# Mutating a minibinder against deoxyribose-phosphate aldolase

The target is deoxyribose-phosphate aldolase from Francisellaceae.

Target sequence: MVNQSLGLAMITKQEIVSLIDLTQLGDSDTQVDIVNLCSKARNSLGEVAALCVYKQFIPVVKKQLGNNFKVATVVNFPNGDNTIEDVISEVKQALSLGADEIDLVIDYKEYLDQGFSEKSCQMMVEVKKLCKDKTFKVIIESGELKTAKLITKVCQDVIDAGADFIKTSTGKTSEGATLAAAQVILETIKSSAKRIGFKASGGIRNYNQAVAYIELAANILANNFINPQTFRFGVSGLLDNLLNEQQEQIDDY

Starting binder sequence: MNAAERLAERYGRQYPWLPDALRLFREQRAASGRPRYRLSDFREYLEEQEGPLAVADLDFSGDDQ

Backbone model:
């Protein structure tokens, strides 16, 4: 029977929350906005995996949640077109502020123009060196890459550079994560036989969408891939949606 | 089984994302009060939600009931 994806392996809201990088990357974010974000990090469904904020807000998060709470930040974001030297400076600043995880945008426009990007490969090698034991995620902007062949090429370069995660999207373009692109990424990870994670970001707003990505990843890479060291959601509204669904279920009693 | 379900079954081993996408599509249709649909509706959904990558390798020439 083909009903195995729905059977006894039902994915809980608590499991989904544990995979969230809770994200606030607005153009006009304030310290008050970030304090409010921090208040959601621990909630009735558990604790999120990390917060993702602009680097100037890292000290705010560490003050609110403690130095052991993981904070991710973005670099070369969102356009992916800064020089290697500027990106190195940006990473050093983020790390000095206490970043635990670095989400780098590669020059995806160069990949579109040329089919490859020596700049991006060199950049990733340098950023990986700077991160040392800190988590290094690479945003490929999969919605802009247009073809499975190019997505595969970019993912291979990310894996070769030693990144810890392949992340789909900045959230700043019209197409965020898609299941079709996620399959290409996850199959590339599988074929590499390397331990590298996957982060779906952009447009994942509810339980059913989150489950679709989890089930896809588990189908390709097995159930044990679904944990915060190898699988994340980069989201801003999913948590509130899951908490409201919990409230609605209680109210129906 | 309708044409969209046959498409997802036909391609489900090669494209395991497709059955999940069909489930999401059906839920969205039901939630908006339009639970009936044709294969062409599902194709439009895929083009919008998953982009042209999603539809490029799929053969939608089946019966659209």
């Amino acid at each position: 029977m083909v009903n195995q994806s729905l059977g006894l392996a039902m994915i809980t809201k608590q499991e989904i929350v544990s995979l969230i990088d809770l994200t606030q990357l607005g153009d006009s974010d304030t310290q008050v906005d970030i304090v409010n974000l921090c208040s959601k990090a621990r909630n009735s469904l558990g604790e999120v995996a990390a917060l993702c904020v602009y680097k100037q807000f890292i000290p705010v998060v560490k003050k609110q949640l403690g130095n052991n709470f993981k904070v991710a930040t973005v670099v070369n974001f969102p356009n992916g077109d800064n020089t290697i030297e500027d990106v190195i400076s940006e990473v050093k600043q983020a790390l000095s502020l206490g970043a635990d995880e670095i989400d780098l945008v590669i020059d995806y426009k160069e990949y579109l123009d040329q089919g490859f990007s020596e700049k991006s490969c060199q950049m990733m090698v340098e950023v990986k060196k700077l991160c040392k034991d800190k988590t290094f995620k690479v945003i490929i902007e999969s919605g802009e890459l247009k073809t499975a062949k190019l997505i595969t090429k970019v993912c291979q370069d990310v894996i070769d550079a030693g990144a810890d995660f392949i992340k789909t999207s900045t959230g700043k373009t019209s197409e965020g994560a898609t299941l079709a692109a996620a399959q290409v990424i996850l199959e590339t990870i599988k074929s590499s036989a390397k331990r590298i994670g996957f982060k779906a970001s952009g447009g994942i707003r509810n339980y059913n969408q989150a489950v679709a990505y989890i089930e896809l990843a588990a189908n390709i890479l097995a159930n044990n891939f679904i944990n915060p060291q190898t699988f994340r959601f980069g989201v801003s509204g999913l948590l509130d949606n899951l908490l409201n669904e919990q409230q609605e279920q209680i109210d129906d009693y | 089984m309708n044409a969209a379900e046959r498409l997802a079954e036909r391609y489900g081993r090669q494209y395991p994302w497709l059955p999940d996408a069909l489930r999401l599509f059906r839920e969205q249709r039901a939630a908006s009060g339009r639970p009936r649909y044709r294969l062409s509706d599902f194709r439009e959904y895929l083009e919008e939600q998953e982009g042209p990558l999603a539809v490029a390798d799929l053969d939608f020439s089946g019966d659209d009931q």

Every structure and every change in binding described here is a computed prediction, and none has been measured.

## 1. Q14E

Can you tell whether Q14E improves the predicted affinity of the starting binder? Yes, predicted affinity improves. Binder Gln14, in the first helix, hydrogen-bonds through its backbone to target Gln183, and glutamate does the same. The side chain gains a negative charge but no new partner, so the contacts leave the improvement unexplained. Glu14 is kept, and this design becomes the template, the best so far, on which the next candidate is built and against which it is judged.

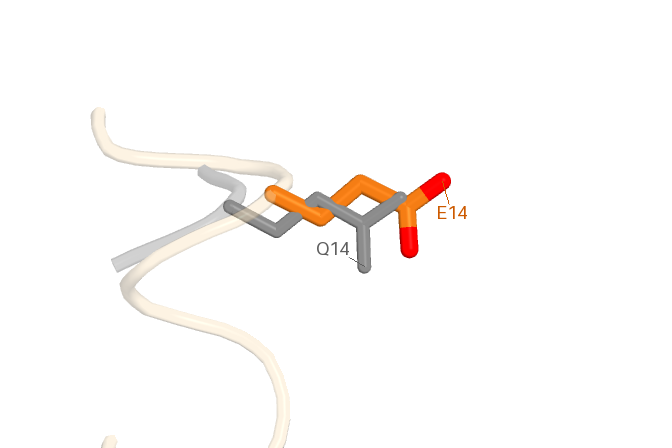
Q14E, with the old side chain gray and the new one orange; target residues, blue in these close-ups, are too distant to be drawn here. Only one of the repeated predictions is pictured each time, with dashes for its possible hydrogen bonds; the text counts only contacts that most of the models share.

## 2. W17N

How does the W17N candidate fare against the template? It fares far worse in the prediction. Trp17, in the binder's second helix, rests against target Leu179, Ala180, Gln183 and Leu216, and its backbone hydrogen-bonds to Gln183. With asparagine, the binder cannot be placed reliably on the target. A small polar amide probably cannot cover this largely nonpolar patch as the broad indole ring does, and Trp17 stays.

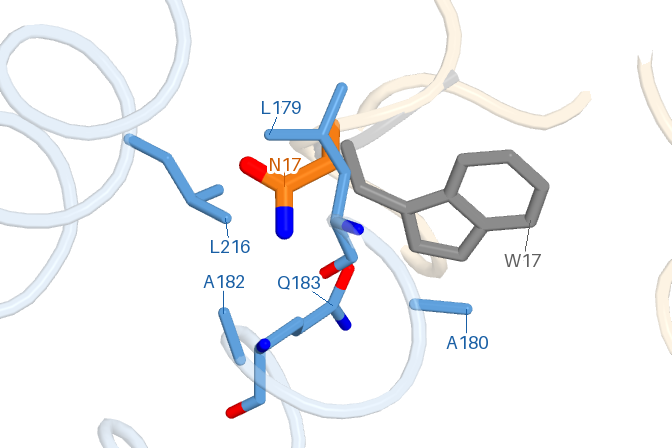
W17N laid onto the earlier design's pose, with target Leu179, Ala180, Ala182, Gln183 and Leu216.

## 3. L24A

Would you expect L24A to destabilise the complex? Yes, the complex is likely destabilised. Leu24, further along the binder's second helix, lies against target Asn208, Gln209 and Ala212, whereas alanine makes no lasting contact.

The binder also shifts. Its Pro16 and Trp17 stop resting against target Gln183, and Trp17 trades its backbone hydrogen bond to that residue for one from its side chain. Leucine's bulk may therefore help seat the whole helix, and the template keeps it.

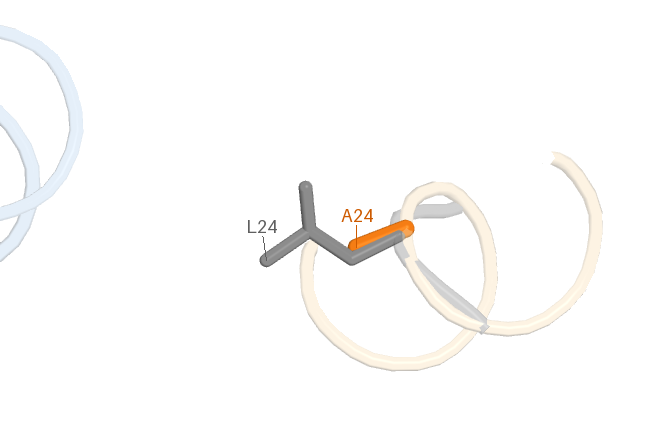
L24A, with the old binder laid onto the new pose and no target residue near enough to be drawn.

## 4. W17V

If W17V were adopted, would it be worth keeping? No, predicted binding declines sharply, and the candidate has no dependable bound arrangement. Valine is nonpolar, but it is probably too short to span target Leu179, Ala180 and Leu216 as the binder's tryptophan does. Hydrophobic character alone does not seem to be enough.

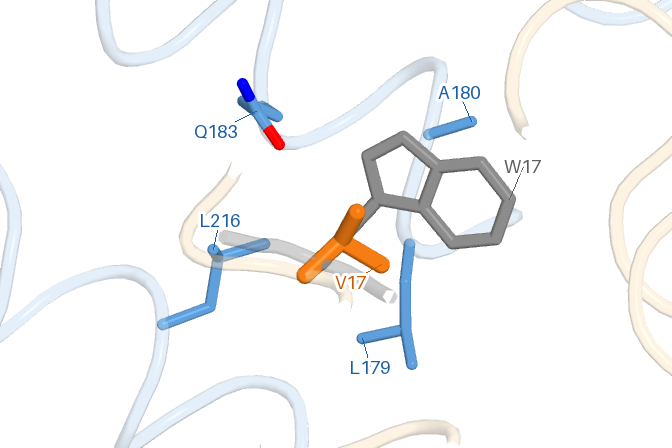
W17V, with target Leu179, Ala180, Gln183 and Leu216.

## 5. P16R

Is the P16R candidate predicted to bind more tightly than the template? Yes, more tightly. Pro16, in the loop just before the binder's second helix, touches target Gln183 and Leu216. Arginine gives up Leu216, stays against Gln183 and extends to Ile220. It hydrogen-bonds to both the side chain and the backbone of target Asn219, while its own backbone now bonds to Gln183.

Arginine combines a long carbon stem with a tip rich in hydrogen-bond donors. The added contacts seem to outweigh any repulsion from the positive charge of nearby target Lys190. Arg16 joins Glu14 in the template.

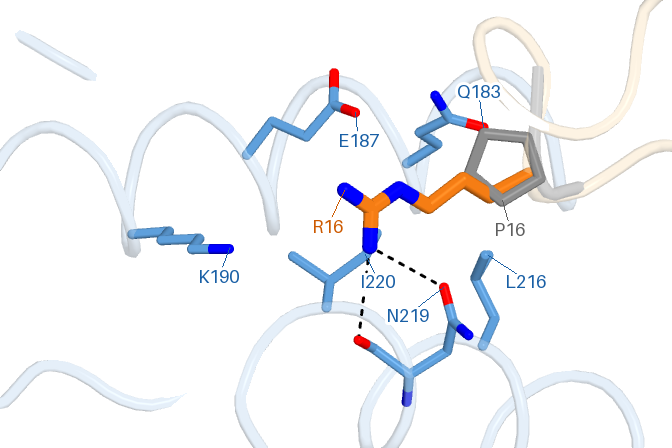
P16R, with target Gln183, Glu187, Lys190, Leu216, Asn219 and Ile220.

## 6. E50I

If the E50I candidate were built, would it beat the template at binding? Probably not; it is predicted to fall far short. Glu50, in the binder's third helix, lies against target Thr178 and Leu179 and hydrogen-bonds to the backbone of Leu179 and Ala180. A carboxylate suits the exposed backbone NH groups found where a loop runs into a helix, as it does here. Isoleucine cannot accept such bonds, which may be why no trustworthy complex emerges. Glu50 stays.

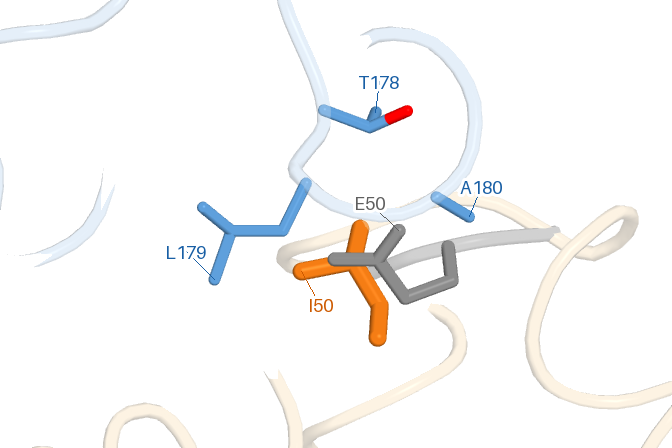
E50I, with target Thr178, Leu179 and Ala180.

## 7. W17T

Does W17T improve the predicted affinity? No, it drops steeply, and the model cannot say with confidence where the binder sits. Threonine is about the size of valine and carries a hydroxyl, but that offers no evident replacement for the contact between binder Trp17 and the target's leucines. The template is unchanged.

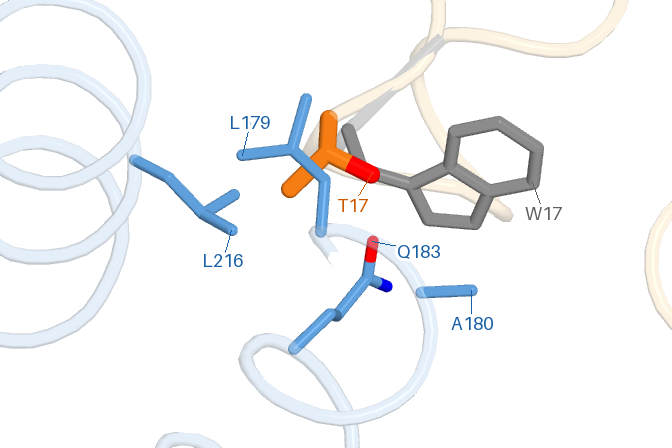
W17T laid onto the earlier design's pose, with target Leu179, Ala180, Gln183 and Leu216.

## 8. W17V

How does W17V fare now that the template carries Arg16? It fares far worse than the template in the prediction, again without a reliable placement. The hydrogen bonds that binder Arg16 can offer target Asn219 apparently cannot make up for losing the large ring next door, so Trp17 remains.

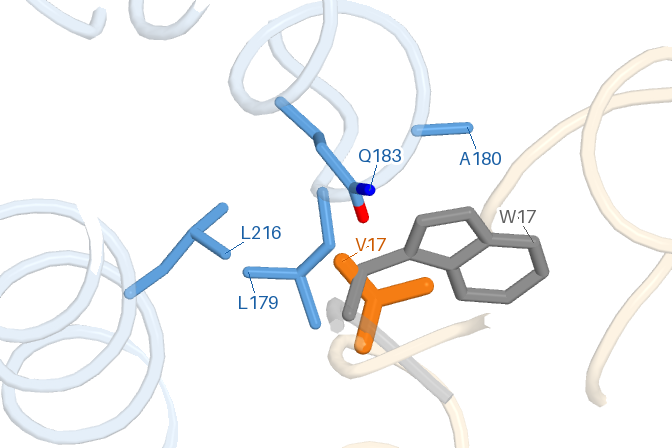
W17V, with target Leu179, Ala180, Gln183 and Leu216.

## 9. E50D

Would you expect E50D to destabilise the complex? Yes, it is likely destabilised severely, and no credible bound structure is found. Aspartate keeps the charge of binder Glu50 but is shorter by a methylene group. Its carboxylate may fail to reach the backbone of target Leu179 and Ala180 while the rest of the binder stays seated. Charge alone is insufficient, and glutamate is retained.

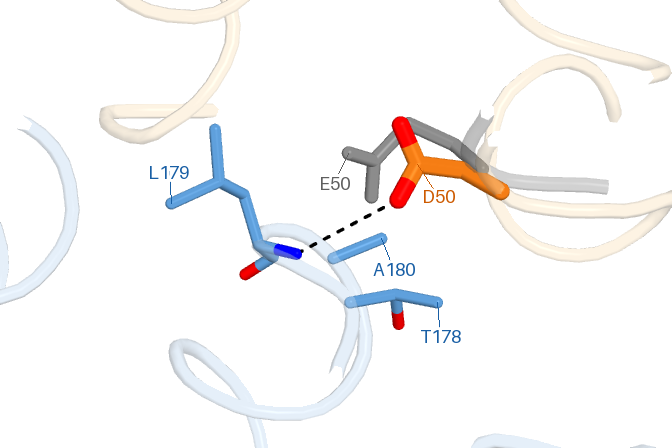
E50D, with target Thr178, Leu179 and Ala180.

## 10. R16M

Would R16M be worth keeping for the sake of binding? No, predicted binding declines. Methionine preserves the binder's backbone bond to target Gln183 and still reaches Ile220, but it loses the close fit against Gln183 and the hydrogen bonds to Asn219. Neither removing the charge near target Lys190 nor new contacts from binder Leu53 to target Ala180 and Ala181 make up the difference. Arginine's polar tip seems to matter as well as its length, and Arg16 stays.

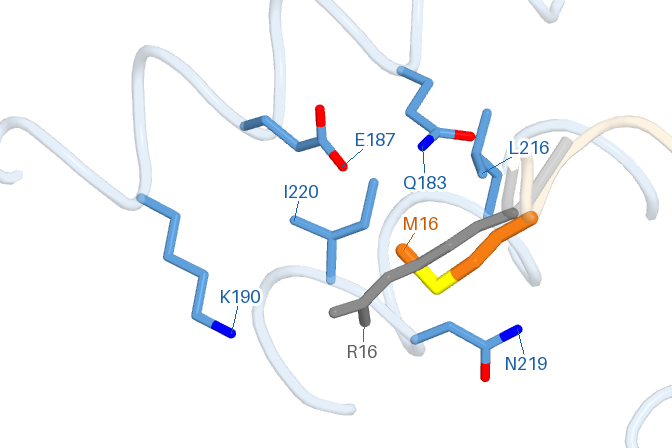
R16M, with target Gln183, Glu187, Lys190, Leu216, Asn219 and Ile220.

## 11. R16I

Does the model have the R16I candidate binding more tightly than the template? No, less tightly. Isoleucine keeps the backbone bond to target Gln183 and touches Gln183, Leu216 and Asn219, but it neither reaches Ile220 nor hydrogen-bonds to Asn219. Binder Leu53 gains target Ala180 and Ala181, while binder Asp20 and Glu27 slip away from target Ala212 and Asn208, respectively.

Proline, methionine and isoleucine all lack the bonds to Asn219, a plausible reason why arginine leads at this position and remains in the template.

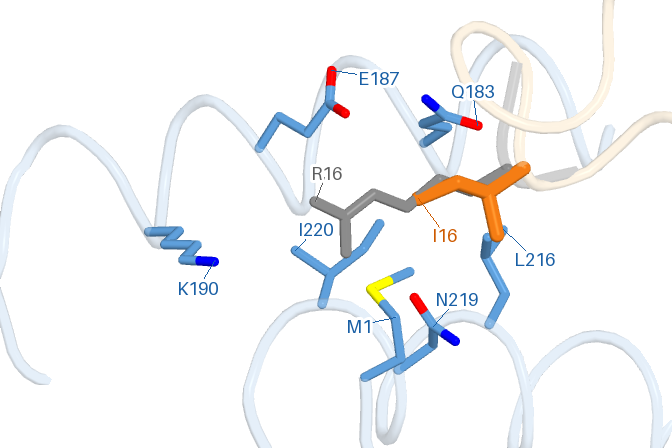
R16I, with target residues including Gln183, Lys190, Leu216, Asn219 and Ile220.

## 12. E50L

Supposing the E50L candidate were made, would it beat the template? Probably not; its predicted binding falls far short, and its position on the target is uncertain. Leucine has roughly the bulk of binder Glu50 but nothing with which to hydrogen-bond to the backbone of target Leu179 and Ala180. Filling the space seems insufficient, and the mutation is dropped.

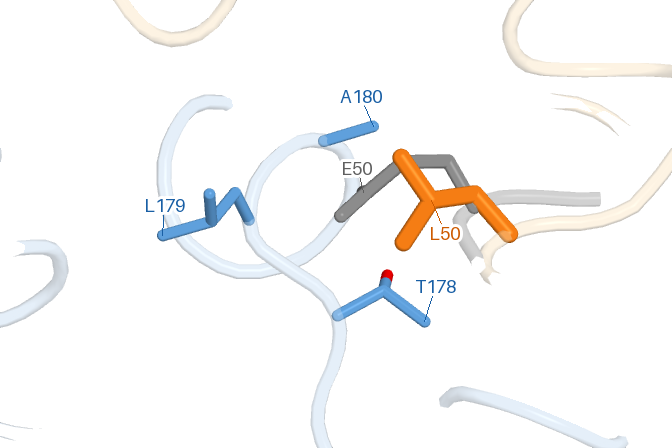
E50L laid onto the earlier design's pose, with target Thr178, Leu179 and Ala180.

## 13. E14I

Can you say whether E14I improves the predicted affinity? No, predicted affinity drops. The binder's backbone bond to target Gln183 survives, as it does with glutamine and glutamate, so the contacts do not explain the order. A polar, helix-friendly side chain may simply suit this position better than a branched nonpolar one. Glu14 is retained.

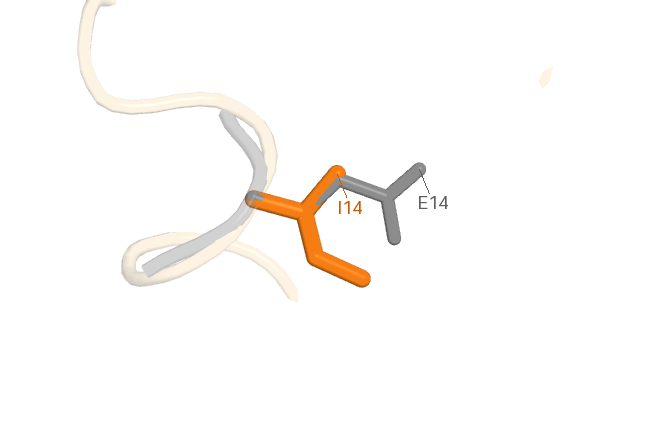
E14I, with no target residue near enough to be drawn.

## 14. W17S

How does the W17S candidate compare with the template? It is predicted to fare far worse, with no convincing docked arrangement. Serine would leave most of the space against target Leu179, Ala180 and Leu216 empty. Asparagine, valine, threonine and serine differ in polarity but are all much smaller than binder Trp17, which suggests that its broad surface is what matters. Tryptophan stays.

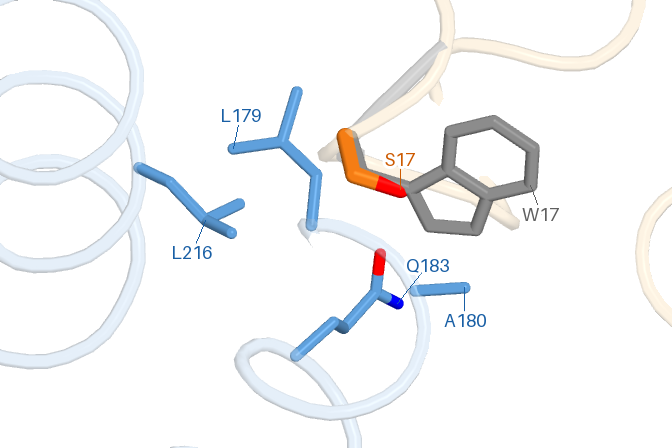
W17S laid onto the earlier design's pose, with target Leu179, Ala180, Gln183 and Leu216.

## 15. D20Y

Would you expect D20Y to destabilise the complex? No, the complex is likely stabilised, and by a large margin. Asp20, a turn beyond Trp17 in the binder's second helix, touches target Ala212 but puts its negative charge close to that of target Glu215. Tyrosine gives up Ala212, lies against Glu215 and Leu216, and hydrogen-bonds to the backbone of Glu215.

The mutation thus removes a likely repulsion, adds aromatic surface and supplies a hydrogen bond. All may contribute, though this candidate cannot separate them. Tyr20 joins Glu14 and Arg16 in the template.

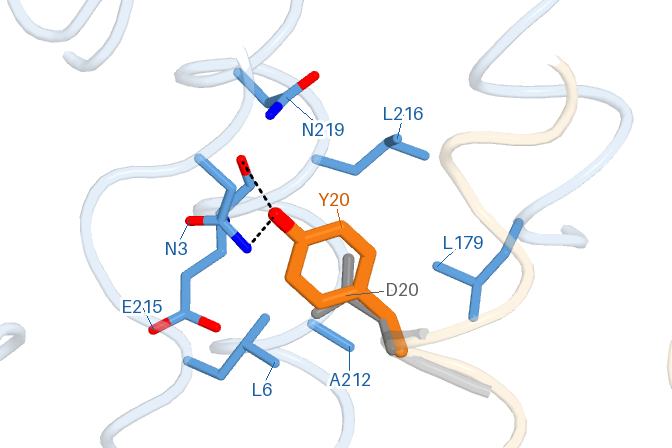
D20Y, with target residues including Leu179, Ala212, Glu215, Leu216 and Asn219.

## 16. L24K

If L24K were adopted, would it be worth keeping? No, predicted binding declines sharply. Lysine still touches target Gln209 but loses the contacts that binder Leu24 makes with Asn208 and Ala212. Further away, binder Glu50 loses its contact with target Thr178 and its bond to the Ala180 backbone, and binder Leu53 moves from target Lys146 to Thr147 and Ala181.

Taken with the alanine result, this suggests that the site prefers a compact but substantial nonpolar group, whose loss is felt across the interface. Leu24 stays.

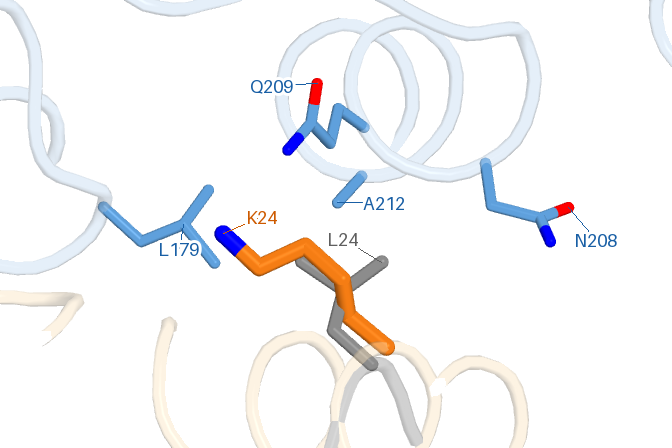
L24K, with target Leu179, Asn208, Gln209 and Ala212.

## 17. E50N

Is the E50N candidate expected to bind more tightly than the template? No, less tightly. Asparagine keeps the contact with target Thr178 and the bond to the Leu179 backbone, but it no longer nestles against Leu179 or bonds to Ala180. Binder Leu53 leaves target Lys146 for Thr147, Ala148 and Ala180. The shorter, neutral amide appears to do only part of glutamate's job, so Glu50 is kept.

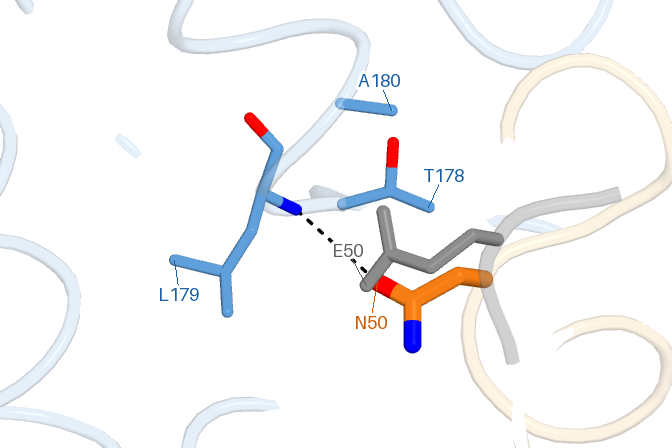
E50N, with target Thr178, Leu179 and Ala180.

## 18. E50L

If E50L were built on the template that now carries Tyr20, would it beat that template? Probably not; it is predicted to fall short. Leucine touches target Thr178 but loses the contact with Leu179 and the bonds to the target backbone. Binder Leu53 moves from target Lys146 to Thr147, Ala148 and Ala181.

The binder can be placed this time and the penalty is smaller, perhaps because Tyr20 steadies the interface. Still, every replacement tried for Glu50 lacks its length, its carboxylate or both, and glutamate remains.

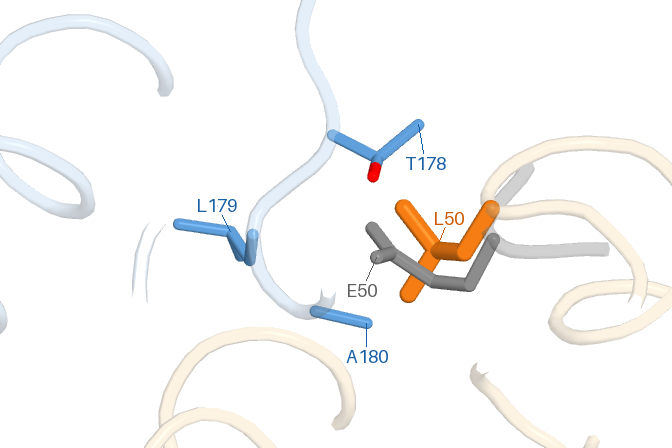
E50L, with target Thr178, Leu179 and Ala180.

## What the target wants from a binder

The best design overall carries Q14E, P16R and D20Y. It is predicted to bind far better than the starting binder, and its interface is modelled with confidence.

Final binder sequence: MNAAERLAERYGREYRWLPYALRLFREQRAASGRPRYRLSDFREYLEEQEGPLAVADLDFSGDDQ

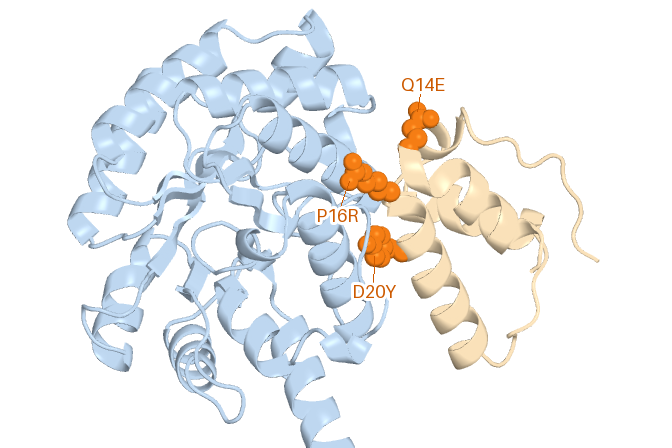
The whole final complex, with the target pale blue, the binder pale orange and the side chains that differ from the start as orange spheres.

The predictions favor an interface carried by the binder's second helix and the loop before it. They want tryptophan at 17 across target Leu179, Ala180, Gln183 and Leu216, tyrosine at 20 against Glu215 and Leu216, and leucine at 24 against Asn208, Gln209 and Ala212.

Around that core, they favor long polar side chains: arginine at binder position 16 for target Asn219, and glutamate at 50 for the backbone of Leu179 and Ala180. Glutamate is also preferred at 14, for reasons the contacts do not reveal. Binder Arg23 forms a salt bridge with target Glu215, binder Glu27 hydrogen-bonds to target Asn208, and binder Leu53 touches target Lys146, but their importance is untested.

In the binder, the predictions argue against small residues at 17, alanine or lysine at 24, nonpolar residues at 14 or 16, shorter or nonpolar replacements at 50, and probably a negative charge at 20, where it faces the target's Glu215.